A leucine at the very end of the chain was the most distinctive residue of the site on the target, an Ig-like domain of the Caenorhabditis elegans synaptogenesis protein SYG-1. The binder was an antibody Fv. All structures and binding effects were computed, not measured.

Target sequence: PPTVSMKDEVSASLDEATEIICEISGRPKTNNVRWTVNGKEINFNNGRITVHQYPKPYGKESILKIKDLKEEDFGVYNCSANNGLGFDNRGTLLKKRNIL

Starting design: VH: QVQLVQSGAEVKKPGASVKVSCKASGYTFTYYNIHWVRQAPGQGLEWMGTIIMSSSKANYAQKFQGRVSMTRDTSTSTVYMELSSLRYEDTAVYYCARVSDPKHISKGSKKPGIDVYWGQGTLVTVSS VL: QSVLTQPASVSGSPGQSITISCTGTSSKIASRNYVSWYQQHPGKAPKLMIYEVKLLGSGVSSRFSGSKSGNTASLTISGLQAEDEADYYCFSYLNRKNYVFGGGTKLTVL

The two are predicted to dock like this:
């Protein structure tokens, strides 16, 4: 079965860009990696949010990139993986920071 | 390593303009906003504005609206703050600053705290 | 004049605890989670000590702690040491166009 590993938290300010990294390990390569935010499908239509996949020896790395961060972008990003032997998911809190 | 290196000290007359540069290195330049904060001699810290790196737009403190311009040059990874119609009270050290990189919290480790990276400061003296 | 009010100075002896206050309006302190404290030694850039009211900045000693009650934020330094002698500024983020520093407090270690 796959194992999904993500940071507990990533923080950024409004209007910045950021990345959320999903590390996936498992014997067969994962066919699909799915991303949601606060339980909802992510809107990729305007190109502001993109996903990039990179192969690894026993899995892959899926990187969700966000630019021009808006208030609605903050929340829990969930990465799900299925490799035919099992299913796993994990979430990362994208937290707003305003310390300067 | 993250570095913000500012241009050298300036002496200006009232009514002139000054343009301070802040060269960034050690990180993805367009991912992080840059703030400008000044401090007059013997006085406190004062936020001037923020240049938004993804759009090159800026948010200015109301006090400076109309006199300040913040720009960036991605080819040299440099931000600029220009303050016009200088007055004696604009004498200050001017800092550029960036908030820390939030990207890397290792599993099983304590969450590292956040920091702010500052340039070394640029003294601007306004005198006749 | 700053809209976040701090005492001009405080003093304490080595080993003691001291508290620096930062008082504002409800819109600047009571309702805000983005309250920070900065330390500044002479001739140096500020250093972030506390953020989000009570979280320690990177590399900051647990001798520093922060809290908030009503319209007042507080920085407490326990086990006071000579190197704690510095200026201290509170800060509150309000919105994209309104970042507010307090007037500063000079801490003297006797």
């Amino acid at each position: 079965p796959p194992t999904v590993s993500m940071k507990d938290e990533v923080s950024a300010s409004l209007d910045e860009a950021t990345e959320i990294i999903c590390e996936i390990s498992g014997r067969p390569k994962t066919n699909n990696v799915r991303w949601t935010v606060n339980g909802k499908e992510i809107n990729f239509n305007n190109g502001r949010i993109t996903v990039h996949q990179y192969p690894k020896p026993y899995g892959k790395e899926s990187i969700l990139k966000i630019k021009d961060l808006k208030e609605e972008d903050f929340g829990v990003y969930n990465c799900s993986a299925n490799n035919g032997l099992g299913f796993d998911n994990r979430g990362t809190l994208l937290k707003k920071r305003n310390i300067l | 390593q993250v570095q913000l290196v500012q241009s050298g000290a300036e002496v200006k007359k009232p009514g002139a303009s000054v343009k301070v540069s802040c060269k960034a290195s050690g990180y993805t330049f367009t991912y992080y906003n840059i703030h400008w904060v000044r401090q007059a001699p013997g006085q406190g810290l004062e936020w001037m504005g923020t240049i938004i790196m993804s759009s090159s737009k800026a948010n200015y403190a109301q006090k400076f609206q109309g006199r300040v311009s913040m720009t960036r040059d991605t080819s040299t990874s440099t931000v600029y703050m220009e303050l016009s119609s200088l007055r004696y009270e604009d004498t200050a050290v001017y800092y550029c600053a960036r908030v820390s990189d939030p990207k890397h919290i290792s599993k099983g480790s304590k969450k590292p705290g956040i920091d702010v990276y500052w340039g070394q400061g640029t003294l601007v003296t306004v005198s006749s | 004049q700053s809209v976040l009010t701090q005492p001009a100075s405080v003093s304490g002896s080595p080993g003691q605890s001291i508290t620096i206050s930062c008082t504002g309006t409800s819109s600047k302190i009571a309702s805000r989670n983005y309250v920070s404290w900065y330390q500044q030694h002479p001739g140096k850039a500020p250093k972030l000590m506390i953020y989000e009211v009570k979280l320690l900045g990177s590399g900051v000693s647990s001798r520093f702690s922060g809290s908030k009650s009503g319209n007042t934020a507080s920085l407490t330094i326990s086990g006071l040491q000579a190197e704690d002698e510095a200026d201290y500024y509170c800060f509150s983020y309000l919105n994209r166009k309104n970042y507010v520093f307090g007037g500063g407090t000079k801490l003297t270690v006797l």

Binder residues carry H: or L: for the heavy or light chain and are numbered sequentially along each; target residues have no prefix. In the starting model, the terminal Ile99 and Leu100 lay between the two chains, among largely aromatic side chains. The heavy chain hydrogen-bonded along the stretch from Leu14 to Glu19, and the light chain formed salt bridges with Asp15 and Lys95.

## Mutant 1

Within the binder, H:Ser54Ile/L:Tyr34Asp/L:Ser36Lys greatly decreased predicted affinity relative to the starting design. H:Ser54 had hydrogen-bonded to Asp68 and the Asp15 backbone, L:Tyr34 had engaged Lys96 and Asn98, and L:Ser36 had grazed Ile99. The mutant could not be placed reliably. Losing the serine hydroxyl near Asp68 or putting a charge beside Ile99 may have contributed.

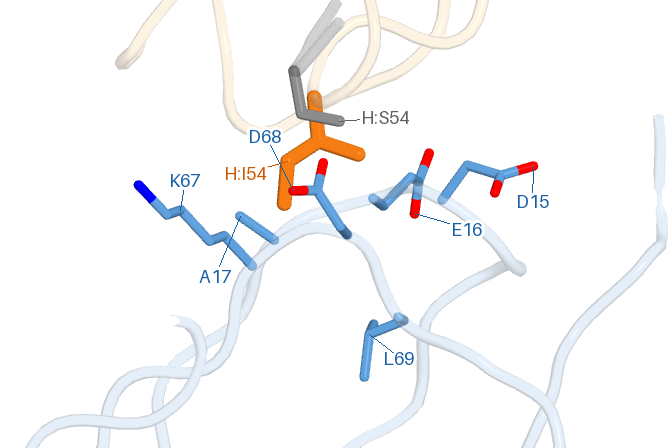
H:Ser54Ile overlaid on the earlier pose, with the old side chain gray, the new one orange and target residues, including Asp15 and Asp68, blue. Throughout, dashed lines are the polar contacts of just the one model drawn; a bond that most other predictions lack is treated as absent in the text.

## Mutant 2

In the H:His35Met/L:Tyr34Gln/L:Glu52Asp mutant, modelled binding was much weaker than in the current lead, still the starting design. H:His35 had rested against Leu100 and hydrogen-bonded to its backbone, L:Tyr34 had contacted Lys96 and Asn98, and L:Glu52 had paired with Lys95. Methionine lacks histidine's polar nitrogens and aspartate has less reach than glutamate, but without a dependable pose the cause remained open.

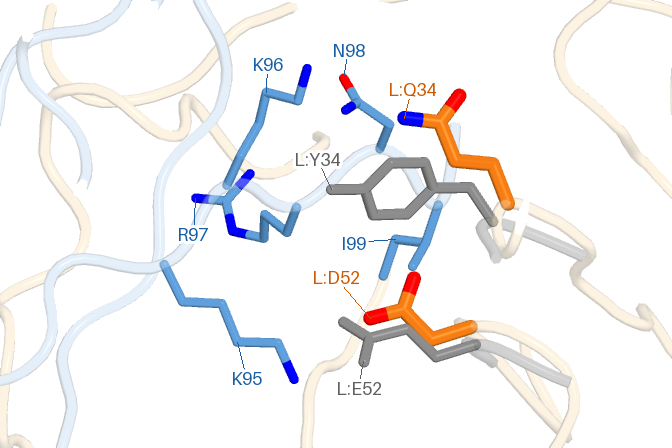
L:Tyr34Gln and L:Glu52Asp overlaid on the earlier pose, beside Lys95 through Ile99.

## Mutant 3

H:Asn33Lys/H:His35Ile/H:His104Asp left the Fv a far weaker predicted binder. H:Asn33 had hydrogen-bonded with Leu14 and Glu16, H:His35 had held Leu100, and H:His104 had touched Lys7. No trustworthy pose emerged. Lysine and isoleucine plausibly fitted poorly where compact polar groups had met the target backbone.

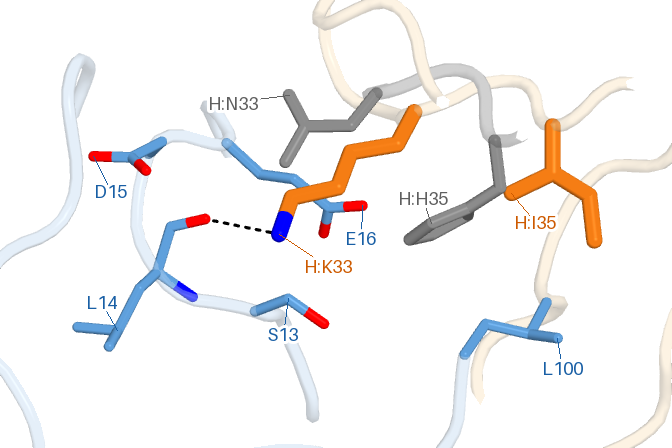
H:Asn33Lys and H:His35Ile with Leu14, Glu16 and Leu100.

## Mutant 4

The modelled complex suggested that H:Ile105Asp tightened binding, and this mutant became the current lead. The isoleucine had lain against Glu9, a poor partner for a hydrocarbon, whereas aspartate made no persistent contact. The benefit was probably indirect: H:His104 now packed against Val10 and hydrogen-bonded to Thr18 and the Glu19 backbone. H:Lys111 lost its salt bridge to Glu9 but also escaped the like charge of Lys95, and H:Pro102 left Ser11.

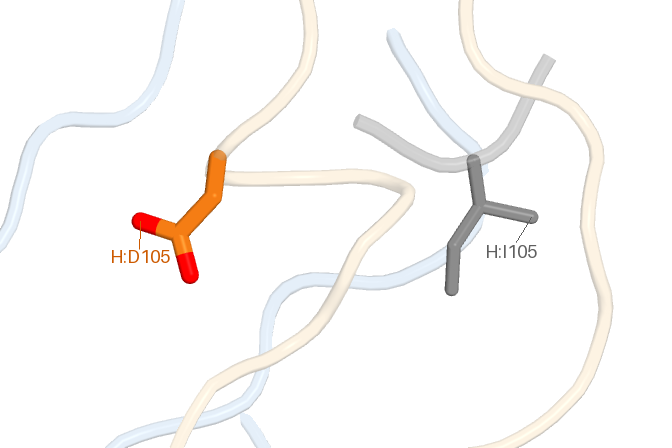
H:Ile105Asp, with the old binder overlaid on the new pose and no target residue near enough to draw.

## Mutant 5

The L:Arg96Asp mutant's computed affinity appeared much lower than that of the current lead. Arginine had formed a salt bridge with Asp15, and the mutant had no well-defined pose. Charge reversal probably turned attraction into repulsion.

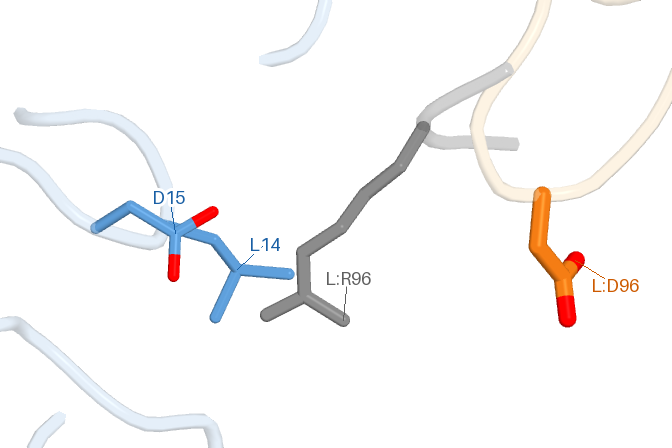
L:Arg96Asp overlaid on the earlier pose, near Leu14 and Asp15.

## Mutant 6

The L:Tyr93Ser substitution sharply decreased the binder's predicted affinity. The tyrosine had packed against Asn98, and with serine the Fv's placement became uncertain. So small a side chain presumably could not replace the ring's broad surface against the target's tail.

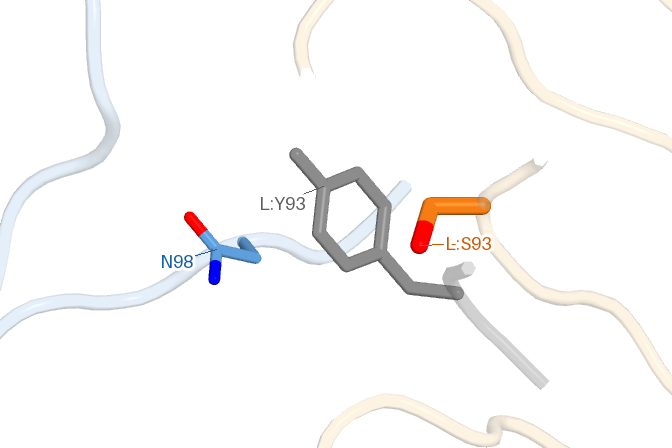
L:Tyr93Ser beside Asn98.

## Mutant 7

In the L:Tyr51Val mutant, predicted binding was weaker than in the current lead. Both residues at this framework position contacted Ile99, although valine may have covered it less fully. Elsewhere, the hydrogen bond from H:His104 to Thr18 disappeared.

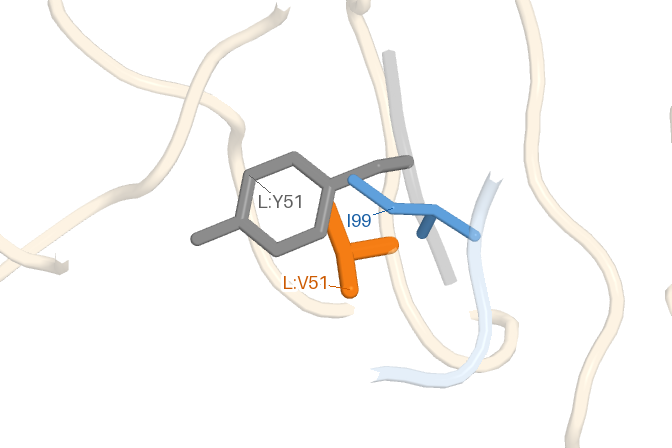
L:Tyr51Val beside Ile99.

## Mutant 8

L:Tyr51Phe/L:Glu52Leu/L:Phe91Tyr was predicted to leave the Fv a much weaker binder. L:Tyr51 had contacted Ile99, L:Glu52 had paired with Lys95, and L:Phe91 had lain against Ile99 and Leu100. The new pose was unresolved. Leucine could not keep the salt bridge, and an added hydroxyl may have crowded the hydrophobic tail, but neither effect was isolated.

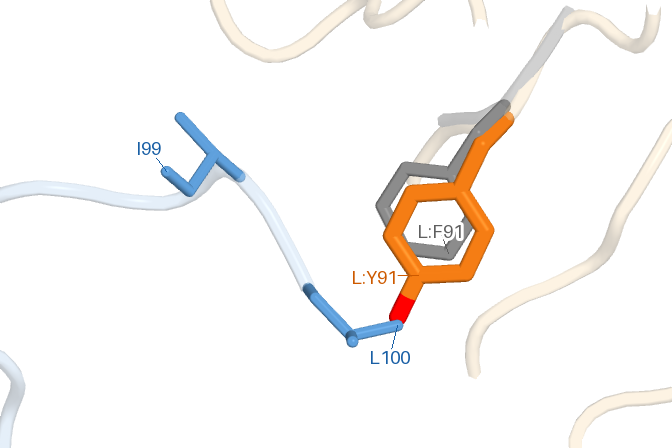
L:Phe91Tyr overlaid on the earlier pose, with Ile99 and Leu100.

## Mutant 9

Modelling suggested that L:Tyr34Ile loosened binding relative to the current lead. Isoleucine packed against Asn98 just as tyrosine had, so the local contacts did not explain the decline. On the other chain, H:His104 lost its hydrogen bond to the Glu19 backbone.

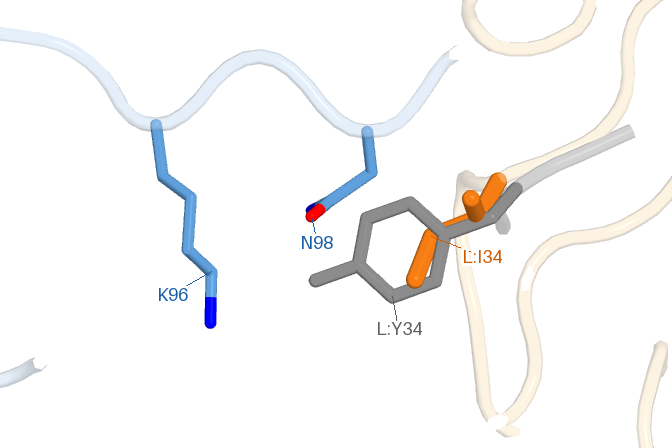
L:Tyr34Ile with Lys96 and Asn98.

## Mutant 10

The expected affinity of H:Tyr32Ala/H:Asn33Thr/L:Tyr99Leu was lower than that of the current lead. H:Tyr32 had brushed Glu16 and Arg97, H:Asn33 had hydrogen-bonded with Leu14 and Glu16, and L:Tyr99 had contacted Leu100. None of the replacements kept a stable contact. The pose shifted, bringing H:Ile52 against Glu16 but breaking the hydrogen bonds of H:Tyr31 with Ala17 and of H:Ser54 with Asp15 and Asp68.

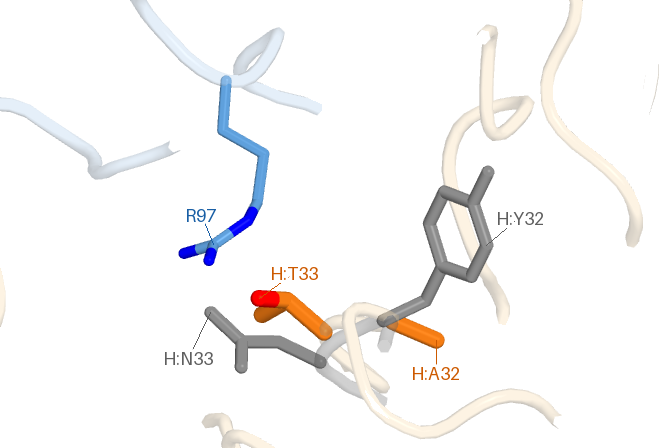
H:Asn33Thr and H:Tyr32Ala with Arg97, the old binder overlaid on the new pose.

## Mutant 11

Within the binder, L:Arg96Lys decreased predicted affinity. Lysine kept the positive charge but not the salt bridge to Asp15, and H:His104 lost its hydrogen bonds to Thr18 and Glu19. Arginine's longer reach and forked guanidinium group therefore seemed to matter beyond charge alone.

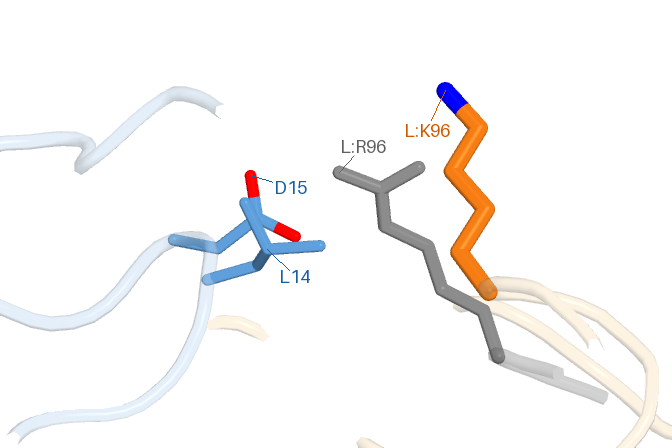
L:Arg96Lys near Leu14 and Asp15.

## Mutant 12

In the L:Arg96Phe mutant, computed binding was weaker than in the current lead. No reliable pose was obtained, and a neutral ring could not replace the salt bridge to Asp15. The penalty was smaller than with aspartate, consistent with losing an attraction without adding repulsion.

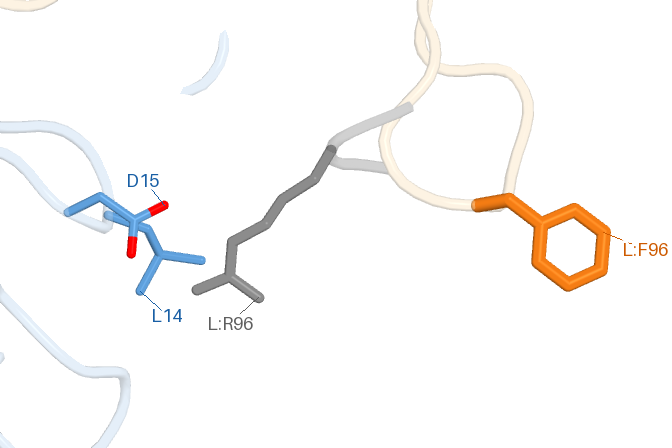
L:Arg96Phe overlaid on the earlier pose, near Leu14 and Asp15.

## Mutant 13

H:Ile52Ser/H:His104Arg/L:Lys97Arg left the Fv a far stronger predicted binder, and these substitutions joined H:Ile105Asp in the current lead. Where isoleucine had only packed against Asp15, H:Ser52 also hydrogen-bonded to its backbone. H:Ser54 switched from the backbone of Asp15 to that of Asp68, and the H:Ser55 backbone gained a hydrogen bond to Asp68.

Neither new arginine contacted the target steadily, nor had L:Lys97. The contacts of H:His104 with Val10, Thr18 and Glu19 vanished, as did a hydrogen bond from the H:Lys103 backbone to Lys7, so these were dispensable here. A better polar fit of CDR-H2 to the acidic patch was a plausible explanation, although no substitution was tested alone.

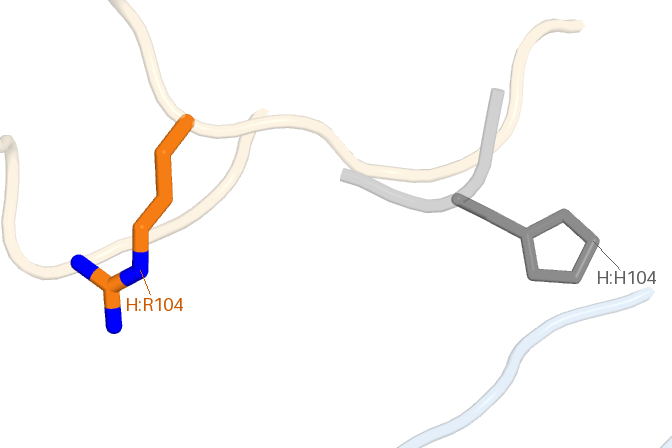
H:His104Arg, with the old binder overlaid on the new pose and no target residue within drawing range.

## Mutant 14

The modelled complex suggested that L:Tyr34Gly left binding essentially unchanged, and the current lead was kept. Glycine gave up the contact with Asn98, and H:Val37 no longer touched Leu100. The ring thus seemed unnecessary in this lead. The earlier isoleucine penalty may have reflected its branched shape or the different background.

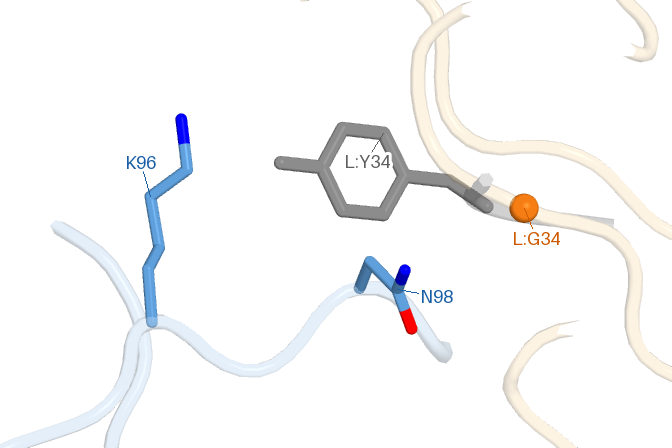
L:Tyr34Gly with Lys96 and Asn98.

## Mutant 15

The H:Ser54Gly mutant's predicted affinity was lower than that of the current lead. Serine had hydrogen-bonded to the side chain and backbone of Asp68, which glycine scarcely reached. H:Ser55 also lost its bond to Asp68, H:Ser52 its packing against Asp15, and H:Val37 its contact with Leu100. The hydroxyl probably helped hold the loop in place.

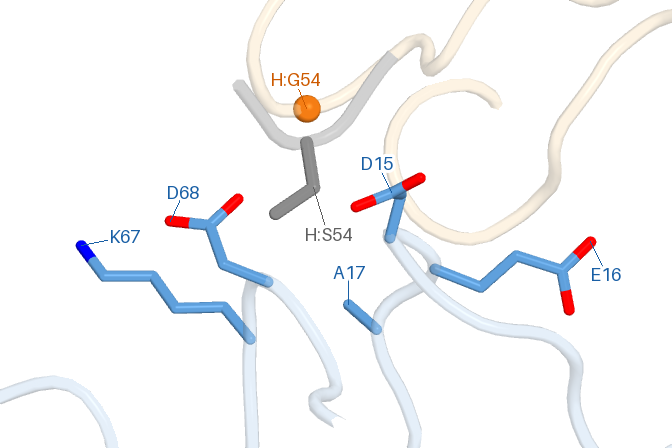
H:Ser54Gly with Asp15, Lys67 and Asp68.

## Final design and site preferences

The best design was mutant 13, which carried H:Ile52Ser/H:His104Arg/H:Ile105Asp/L:Lys97Arg. It was predicted to bind far better than the starting design, with moderate confidence in the modelled interface.

Final design: VH: QVQLVQSGAEVKKPGASVKVSCKASGYTFTYYNIHWVRQAPGQGLEWMGTISMSSSKANYAQKFQGRVSMTRDTSTSTVYMELSSLRYEDTAVYYCARVSDPKRDSKGSKKPGIDVYWGQGTLVTVSS VL: QSVLTQPASVSGSPGQSITISCTGTSSKIASRNYVSWYQQHPGKAPKLMIYEVKLLGSGVSSRFSGSKSGNTASLTISGLQAEDEADYYCFSYLNRRNYVFGGGTKLTVL

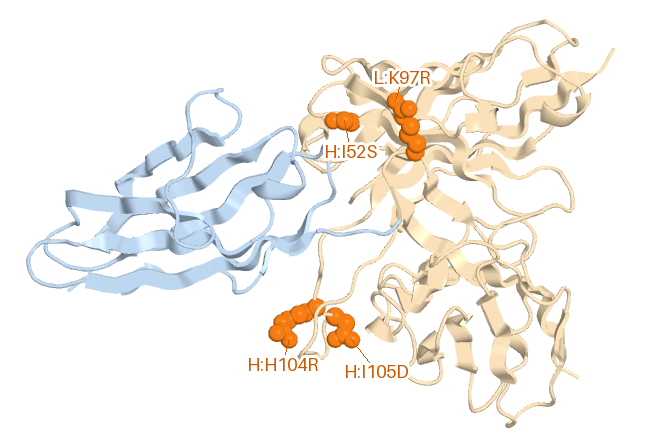
The final complex, with the target pale blue, the binder pale orange and side chains that differ from the start as orange spheres.

The predictions favored a largely aromatic cradle for the target's tail, with L:Tyr93 against Asn98, L:Tyr51 and L:Phe91 against Ile99, and H:His35, H:Trp118 and L:Phe101 around Leu100. Around it they favored complementary charges, most clearly arginine at L:96 facing Asp15. The final model also paired L:Glu52 with Lys95 and H:Asp101 with Arg97. At the acidic patch of Asp15 and Asp68, small hydrogen-bonding side chains were preferred, namely H:Ser54 and probably H:Ser52, while H:Tyr31 and H:Asn33 held the adjacent backbone. Aspartate was favored over isoleucine at H:105.

The predictions argued against replacing L:Arg96, even with lysine, shrinking L:Tyr93 or L:Tyr51, placing isoleucine at L:34, and removing the H:Ser54 hydroxyl. They also disfavored every combination that altered H:Asn33, H:His35 or L:Glu52, although those positions were never changed alone.